# Fitting a minibinder to a HicB-like antitoxin

An exposed β-strand poses a twofold chemical problem. Its backbone needs hydrogen-bond partners in precise alignment, while the surrounding side chains need neighbors of suitable size and polarity. Here the strand belongs to a HicB-like antitoxin domain-containing protein from Actinomycetes, and its partner is a 68-residue minibinder. All structures and binding outcomes below are computed rather than measured.

Target sequence: MSAPVGTTGLDELLAVPYVMDVQAVQRDDGDWVCRVSYDELPGCVAEGRTPFDALTRLERRRVEILTDLHRAGTPPPPPRAPLRI

Starting binder: GKYRASIRISMKRKGKKPLNIPPSDVSEVFKEAKTVKEFAERMYDLAVEIAENFGYEIVDYEITVKKR

Here is the predicted structure of the unmutated complex.
Amino acid sequence: MSAPVGTTGLDELLAVPYVMDVQAVQRDDGDWVCRVSYDELPGCVAEGRTPFDALTRLERRRVEILTDLHRAGTPPPPPRAPLRI
Amino acid sequence: GKYRASIRISMKRKGKKPLNIPPSDVSEVFKEAKTVKEFAERMYDLAVEIAENFGYEIVDYEITVKKR
């Protein structure tokens, strides 16, 4: 196997433009939380009280998942089409 | 009777840059909203804040508001 294992291939994976799902859910106590996910990447989900916290956690998870796919030689899921044009 | 507001966003990454913007509390975003229309407007404001904080560009979006 001579496939590159450097960051160049991983950089291409990290650039894939997945569609983000953002949910704001009001809890029973009246407070809100932000839940963010990339539906194309199973398990790529995060929550936070601020969008910054939620997205920081989501980005970390996305990088972890894509890195694992890269190491395994597994092609990533294709991104969904834009929601509308 | 609580609410759920969702937005599905197609965004492009404009480039990676560190953002030094104070975080917004999600509860502050939805403060004083009372109608489905107001919740939808606040959900869009949240999406804009997300895009600005992380250097994203919103390409398309879809908003849903439900009472739970």

Initially, the binder's first strand and the loop before it pair with target residues M20 to Q26, while its helices lie against target V22, W32, P51 and their neighbors. Each variant is made from, and compared with, the template, meaning the best design so far.

## F30M+F39Y+F54H

Following F30M+F39Y+F54H, the binder is predicted to bind about as tightly as the template. All three helical positions keep their target partners: A24 and W32 for M30, W32 for Y39, and F52 and L55 for H54. The replacements apparently cover these surfaces much as phenylalanine does, and the template stays.

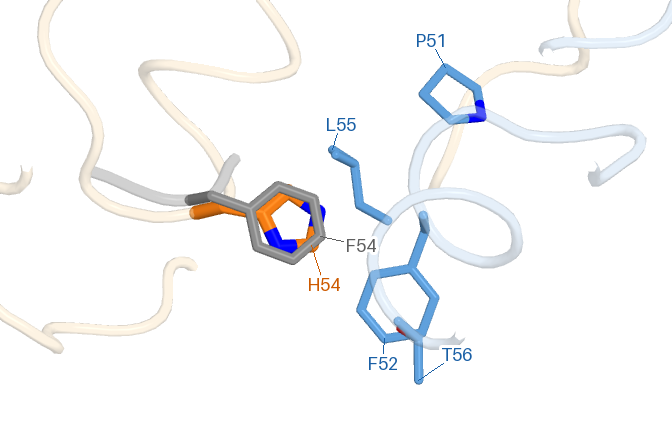
F54H near target F52 and L55, with the old side chain gray, the new one orange and target residues blue. Throughout, dashed lines are the polar contacts of just the one model drawn; some don't hold up in repeat predictions, and the text doesn't count them.

## R8M+R13Y+V26K

The R8M+R13Y+V26K variant seems, in the model, to bind less strongly and is set aside. It has no reliable placement, so only the old contacts offer clues. On the binder's first strand, R8 touches target L83 and R13 forms a salt bridge with target E59, which tyrosine cannot do. In the first helix, V26 nestles against target W32, V33 and C34, where a charge may be costly to bury.

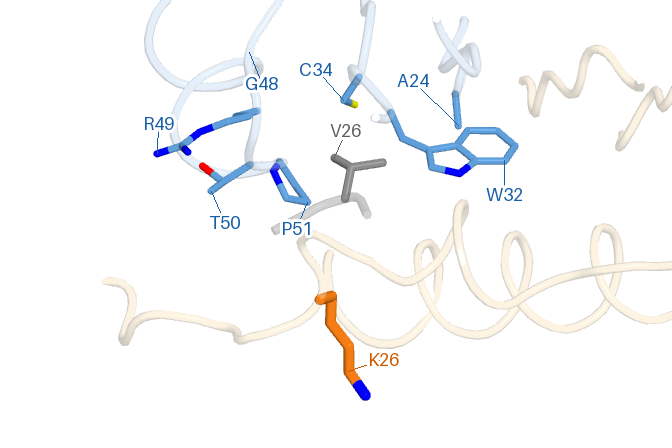
V26K, laid onto the template's pose, among target W32, C34 and R49.

## E62K

The modelled complex bearing E62K is likely about as tight as the template's. Binder E62, on the second strand, only grazes target L83, and lysine finds no lasting partner. Charge presumably matters little at so peripheral a position. The substitution is not kept.

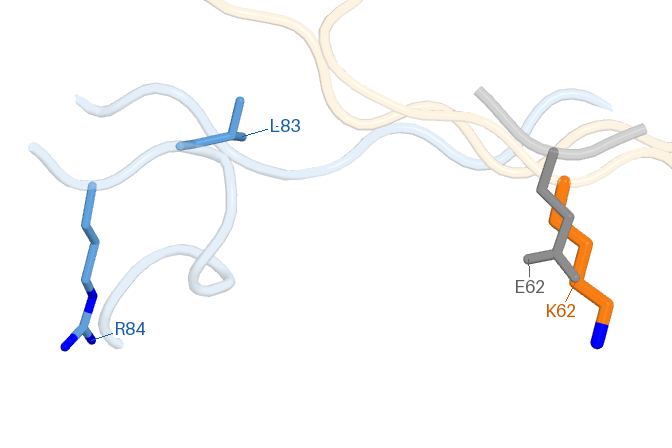
E62K beside target L83 and R84.

## I7L

Adding I7L is expected to make little difference to binding. Binder I7 meets target V22 through both packing and a backbone hydrogen bond, whereas leucine, branched farther from the backbone, only brushes it. A new salt bridge between binder R8 and target D21 may compensate. The template retains I7.

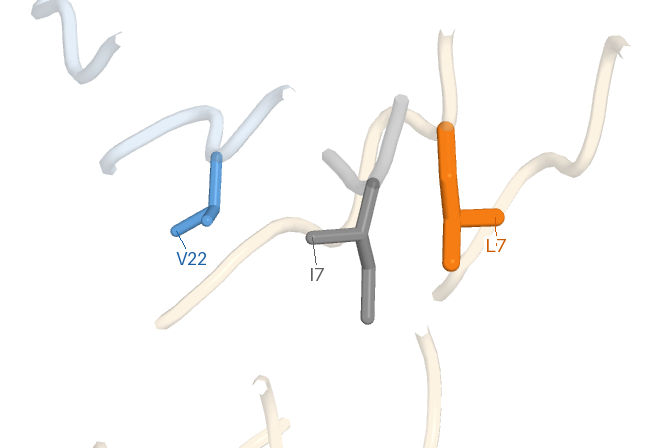
I7L next to target V22.

## D60G

With D60G, the predicted association improves. Binder D60, on the second strand, contacts target L83 and R84 and hydrogen-bonds to the R84 backbone. Glycine scarcely touches this loop, but binder S10 gains packing against L83 and a hydrogen bond to its backbone. Removing the side chain may let the loop settle against the first strand. This variant becomes the template.

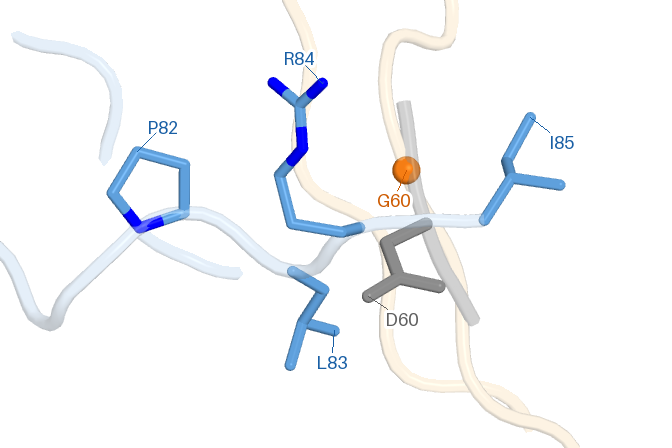
D60G beside target P82, L83, R84 and I85.

## R8Q+S10G+L46R

Following R8Q+S10G+L46R, the binder is predicted to bind far less tightly, and the variant is discarded. No dependable pose emerges. Glutamine cannot keep the salt bridge from binder R8 to target D21, glycine lacks the S10 hydroxyl that reaches target L83, and arginine brings charge to a second-helix position facing target P51. Any of these could contribute.

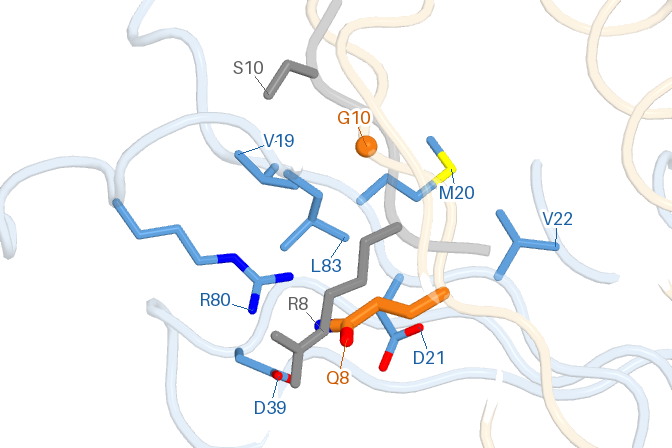
R8Q and S10G near target D21, R80 and L83.

## F30W

The F30W variant appears, by computation, to bind far less strongly. Binder F30, in the first helix, rests against target A24 and W32, while the variant cannot be placed with confidence. The larger indole ring probably does not fit this space, and F30 stays.

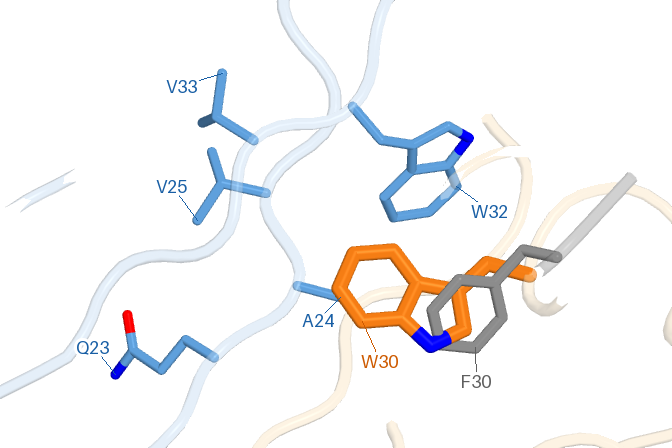
F30W beside target A24 and W32.

## M11F

The complex bearing M11F is predicted to be much tighter. Binder M11, on the first strand, contacts target M20, and phenylalanine keeps that partner while also reaching target Y38. A rigid aromatic ring plausibly bridges the two side chains better in this template. The substitution is carried forward.

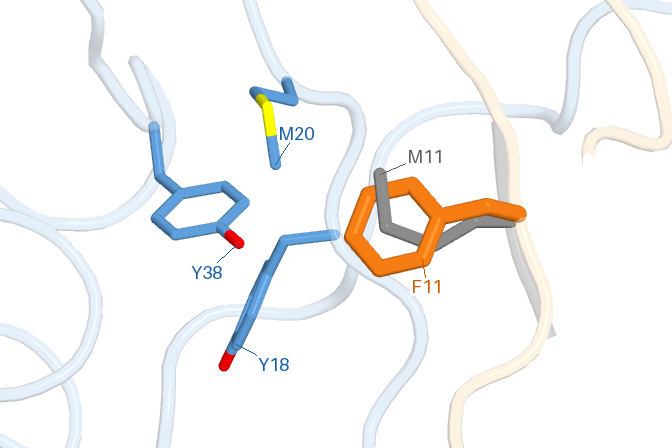
M11F with target Y18, M20 and Y38.

## S10Q

Adding S10Q should, by prediction, make binding much weaker. Glutamine gains contact with target V19 and a hydrogen bond to target D21, but gives up serine's bond to the target L83 backbone. Farther along the strand, binder F11 and R13 both lose target Y38. The longer side chain seems to disturb its neighborhood, and S10 is retained.

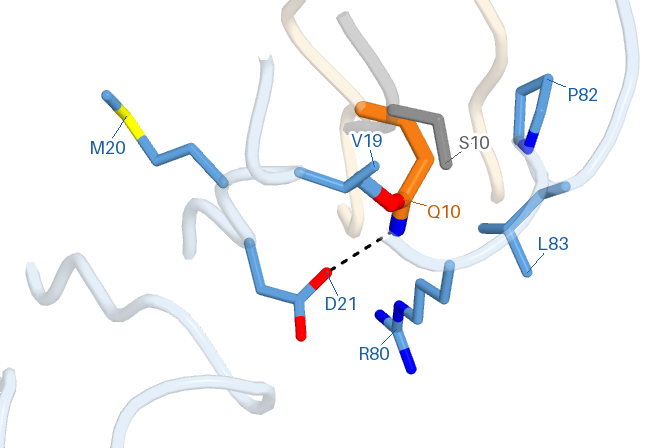
S10Q near target V19, D21 and L83, with the old binder laid onto the new pose.

## V26M+L46I+F54M

With V26M+L46I+F54M, the modelled association improves. Binder M26 keeps its backbone hydrogen bond with target R49 and extends to target A24 and P51, suggesting fuller hydrophobic packing. Binder I46 still meets P51, while M54 keeps target L55 and trades F52 and T56 for E59. Among the losses elsewhere, binder F11 parts from target Y38. No single substitution can be credited, and all three enter the template.

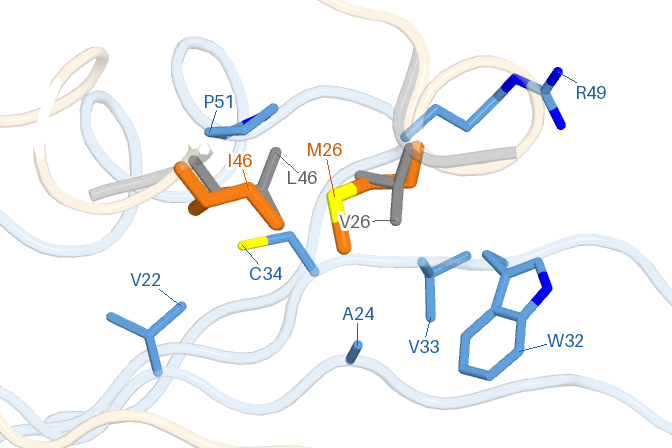
V26M and L46I among target A24, W32, R49 and P51.

## A5K+I9M+R13E

Following A5K+I9M+R13E, the binder is expected to bind far less tightly. Binder positions 5 and 7 lose their backbone hydrogen bonds to target A24 and V22, and position 9 now pairs with V22 instead of M20. Binder E13 has no stable partner. The strand appears to have slipped out of register, and the variant is dropped.

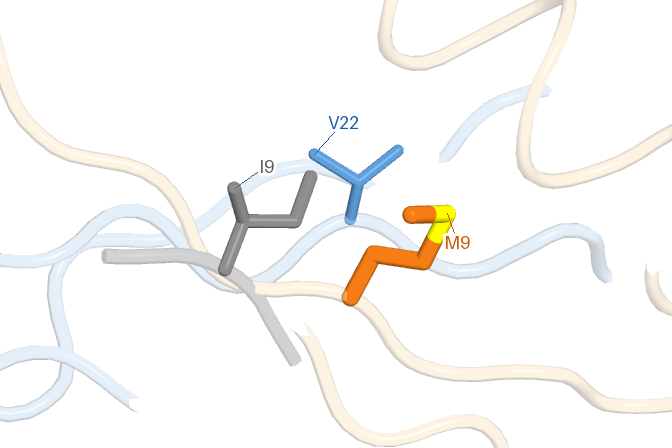
I9M beside target V22, with the old binder laid onto the new pose.

## F11M

The F11M variant seems, in the model, to bind about as strongly as the template, which keeps F11. Either side chain touches target M20. The ring has already lost target Y38, which may explain why undoing a once valuable substitution costs so little. New packing by binder R8 and I9 may also compensate.

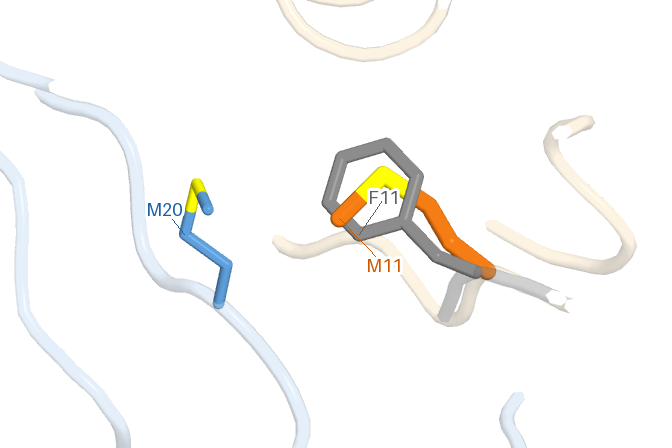
F11M next to target M20.

## A5P+S6Q+R8K

The computed complex bearing A5P+S6Q+R8K is likely tighter. Binder P5 preserves the backbone hydrogen bond with target A24, adds packing against A24 and W32, and may stiffen the loop entering the strand. Binder Q6 hydrogen-bonds to target D21, and K8 forms salt bridges with target D21 and D39. Both suit this acidic patch, although the individual contributions cannot be separated. All three join the template.

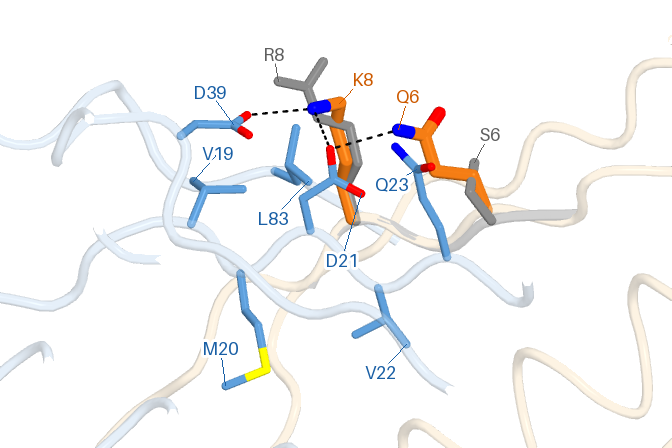
R8K and S6Q near target D21, Q23 and D39.

## P5R+I7L+S24I

Adding P5R+I7L+S24I is predicted to make binding much weaker. The binder shifts, so that positions 7 and 9 pair with target A24 and V22, two residues out of register. Binder Q6 loses target D21, and K8 loses target D39. Since I7L was tolerated earlier and position 24 remains peripheral, P5R is a plausible but unproven cause. The template stands.

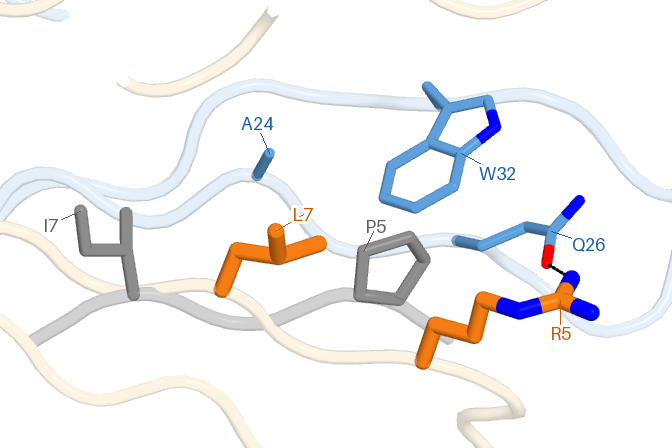
P5R and I7L near target A24, Q26 and W32, with the old binder laid onto the new pose.

## I7E+S27A+Y61R

With I7E+S27A+Y61R, the predicted association deteriorates sharply, and none is kept. The binder's placement is uncertain, but the old contacts suggest reasons. Glutamate would set a charge against nonpolar target V22, alanine lacks the hydroxyl that bonds to target D31 and the W32 backbone, and arginine replaces a ring resting on target I85.

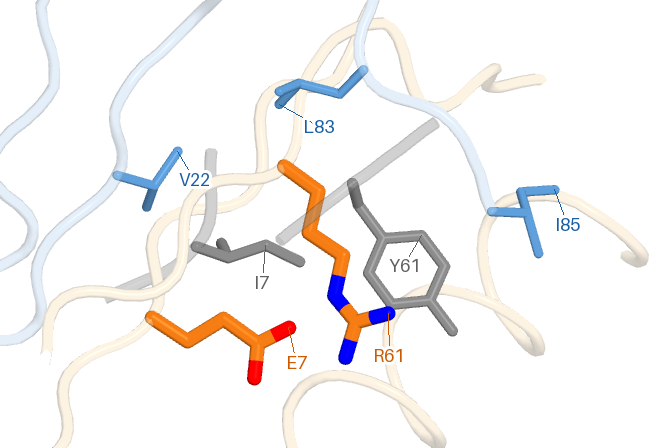
I7E and Y61R, laid onto the template's pose, with target V22, L83 and I85.

## F30Y

Following F30Y, the binder is expected to bind far less tightly, so F30 remains. Tyrosine still contacts target A24 and W32, although binder P23 loses target F52. These contacts do not readily explain so large a drop. One possibility is that the added hydroxyl is poorly accommodated in a snug, nonpolar space.

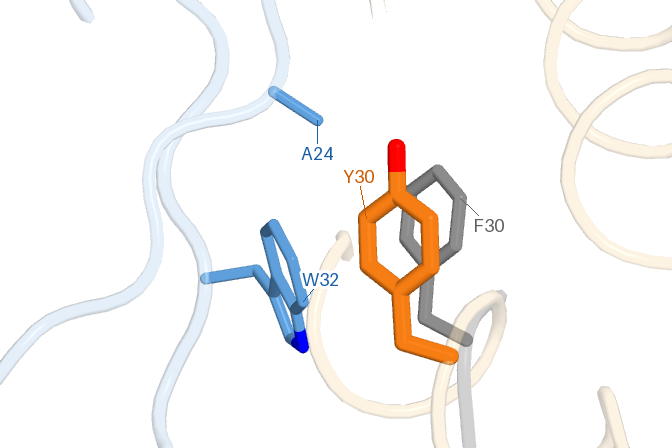
F30Y beside target A24 and W32.

## The resulting design

The best design carries A5P+S6Q+R8K+M11F+V26M+L46I+F54M+D60G. It is predicted to bind far more tightly than the starting binder, and its interface is modelled with confidence.

Final binder: GKYRPQIKISFKRKGKKPLNIPPSDMSEVFKEAKTVKEFAERMYDIAVEIAENMGYEIVGYEITVKKR

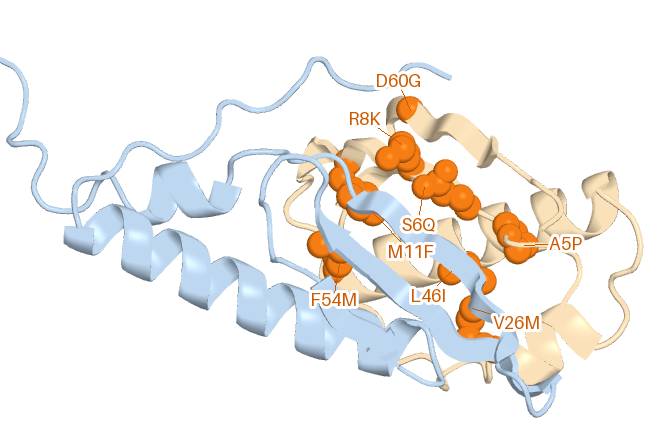
The whole final complex, with the target pale blue, the binder pale orange and side chains that differ from the start as orange spheres.

## What this target asks of a binder

The predictions favor a strand held in register, with binder positions 5, 7 and 9 paired to target A24, V22 and M20. Proline at 5 and isoleucine at 7 and 9 suit this arrangement, together with a hydrogen-bond donor at 6 and a positive charge at 8 facing the target's aspartates. Serine at 10 and glycine at 60 suit the target loop around L83. Position 11 takes a hydrophobic residue, with phenylalanine apparently advantageous when it reaches target Y38.

In the helices, the predictions favor nonpolar side chains at binder positions 26, 30, 46 and 54, covering target A24, W32, P51 and L55. Position 30 accepts phenylalanine, or methionine in the combination tried.

The clearest choices to avoid are tryptophan or tyrosine at 30 and glutamine at 10. Charges at binder positions 5, 7, 26 and 46 also look unfavorable, though that evidence comes only from combined substitutions.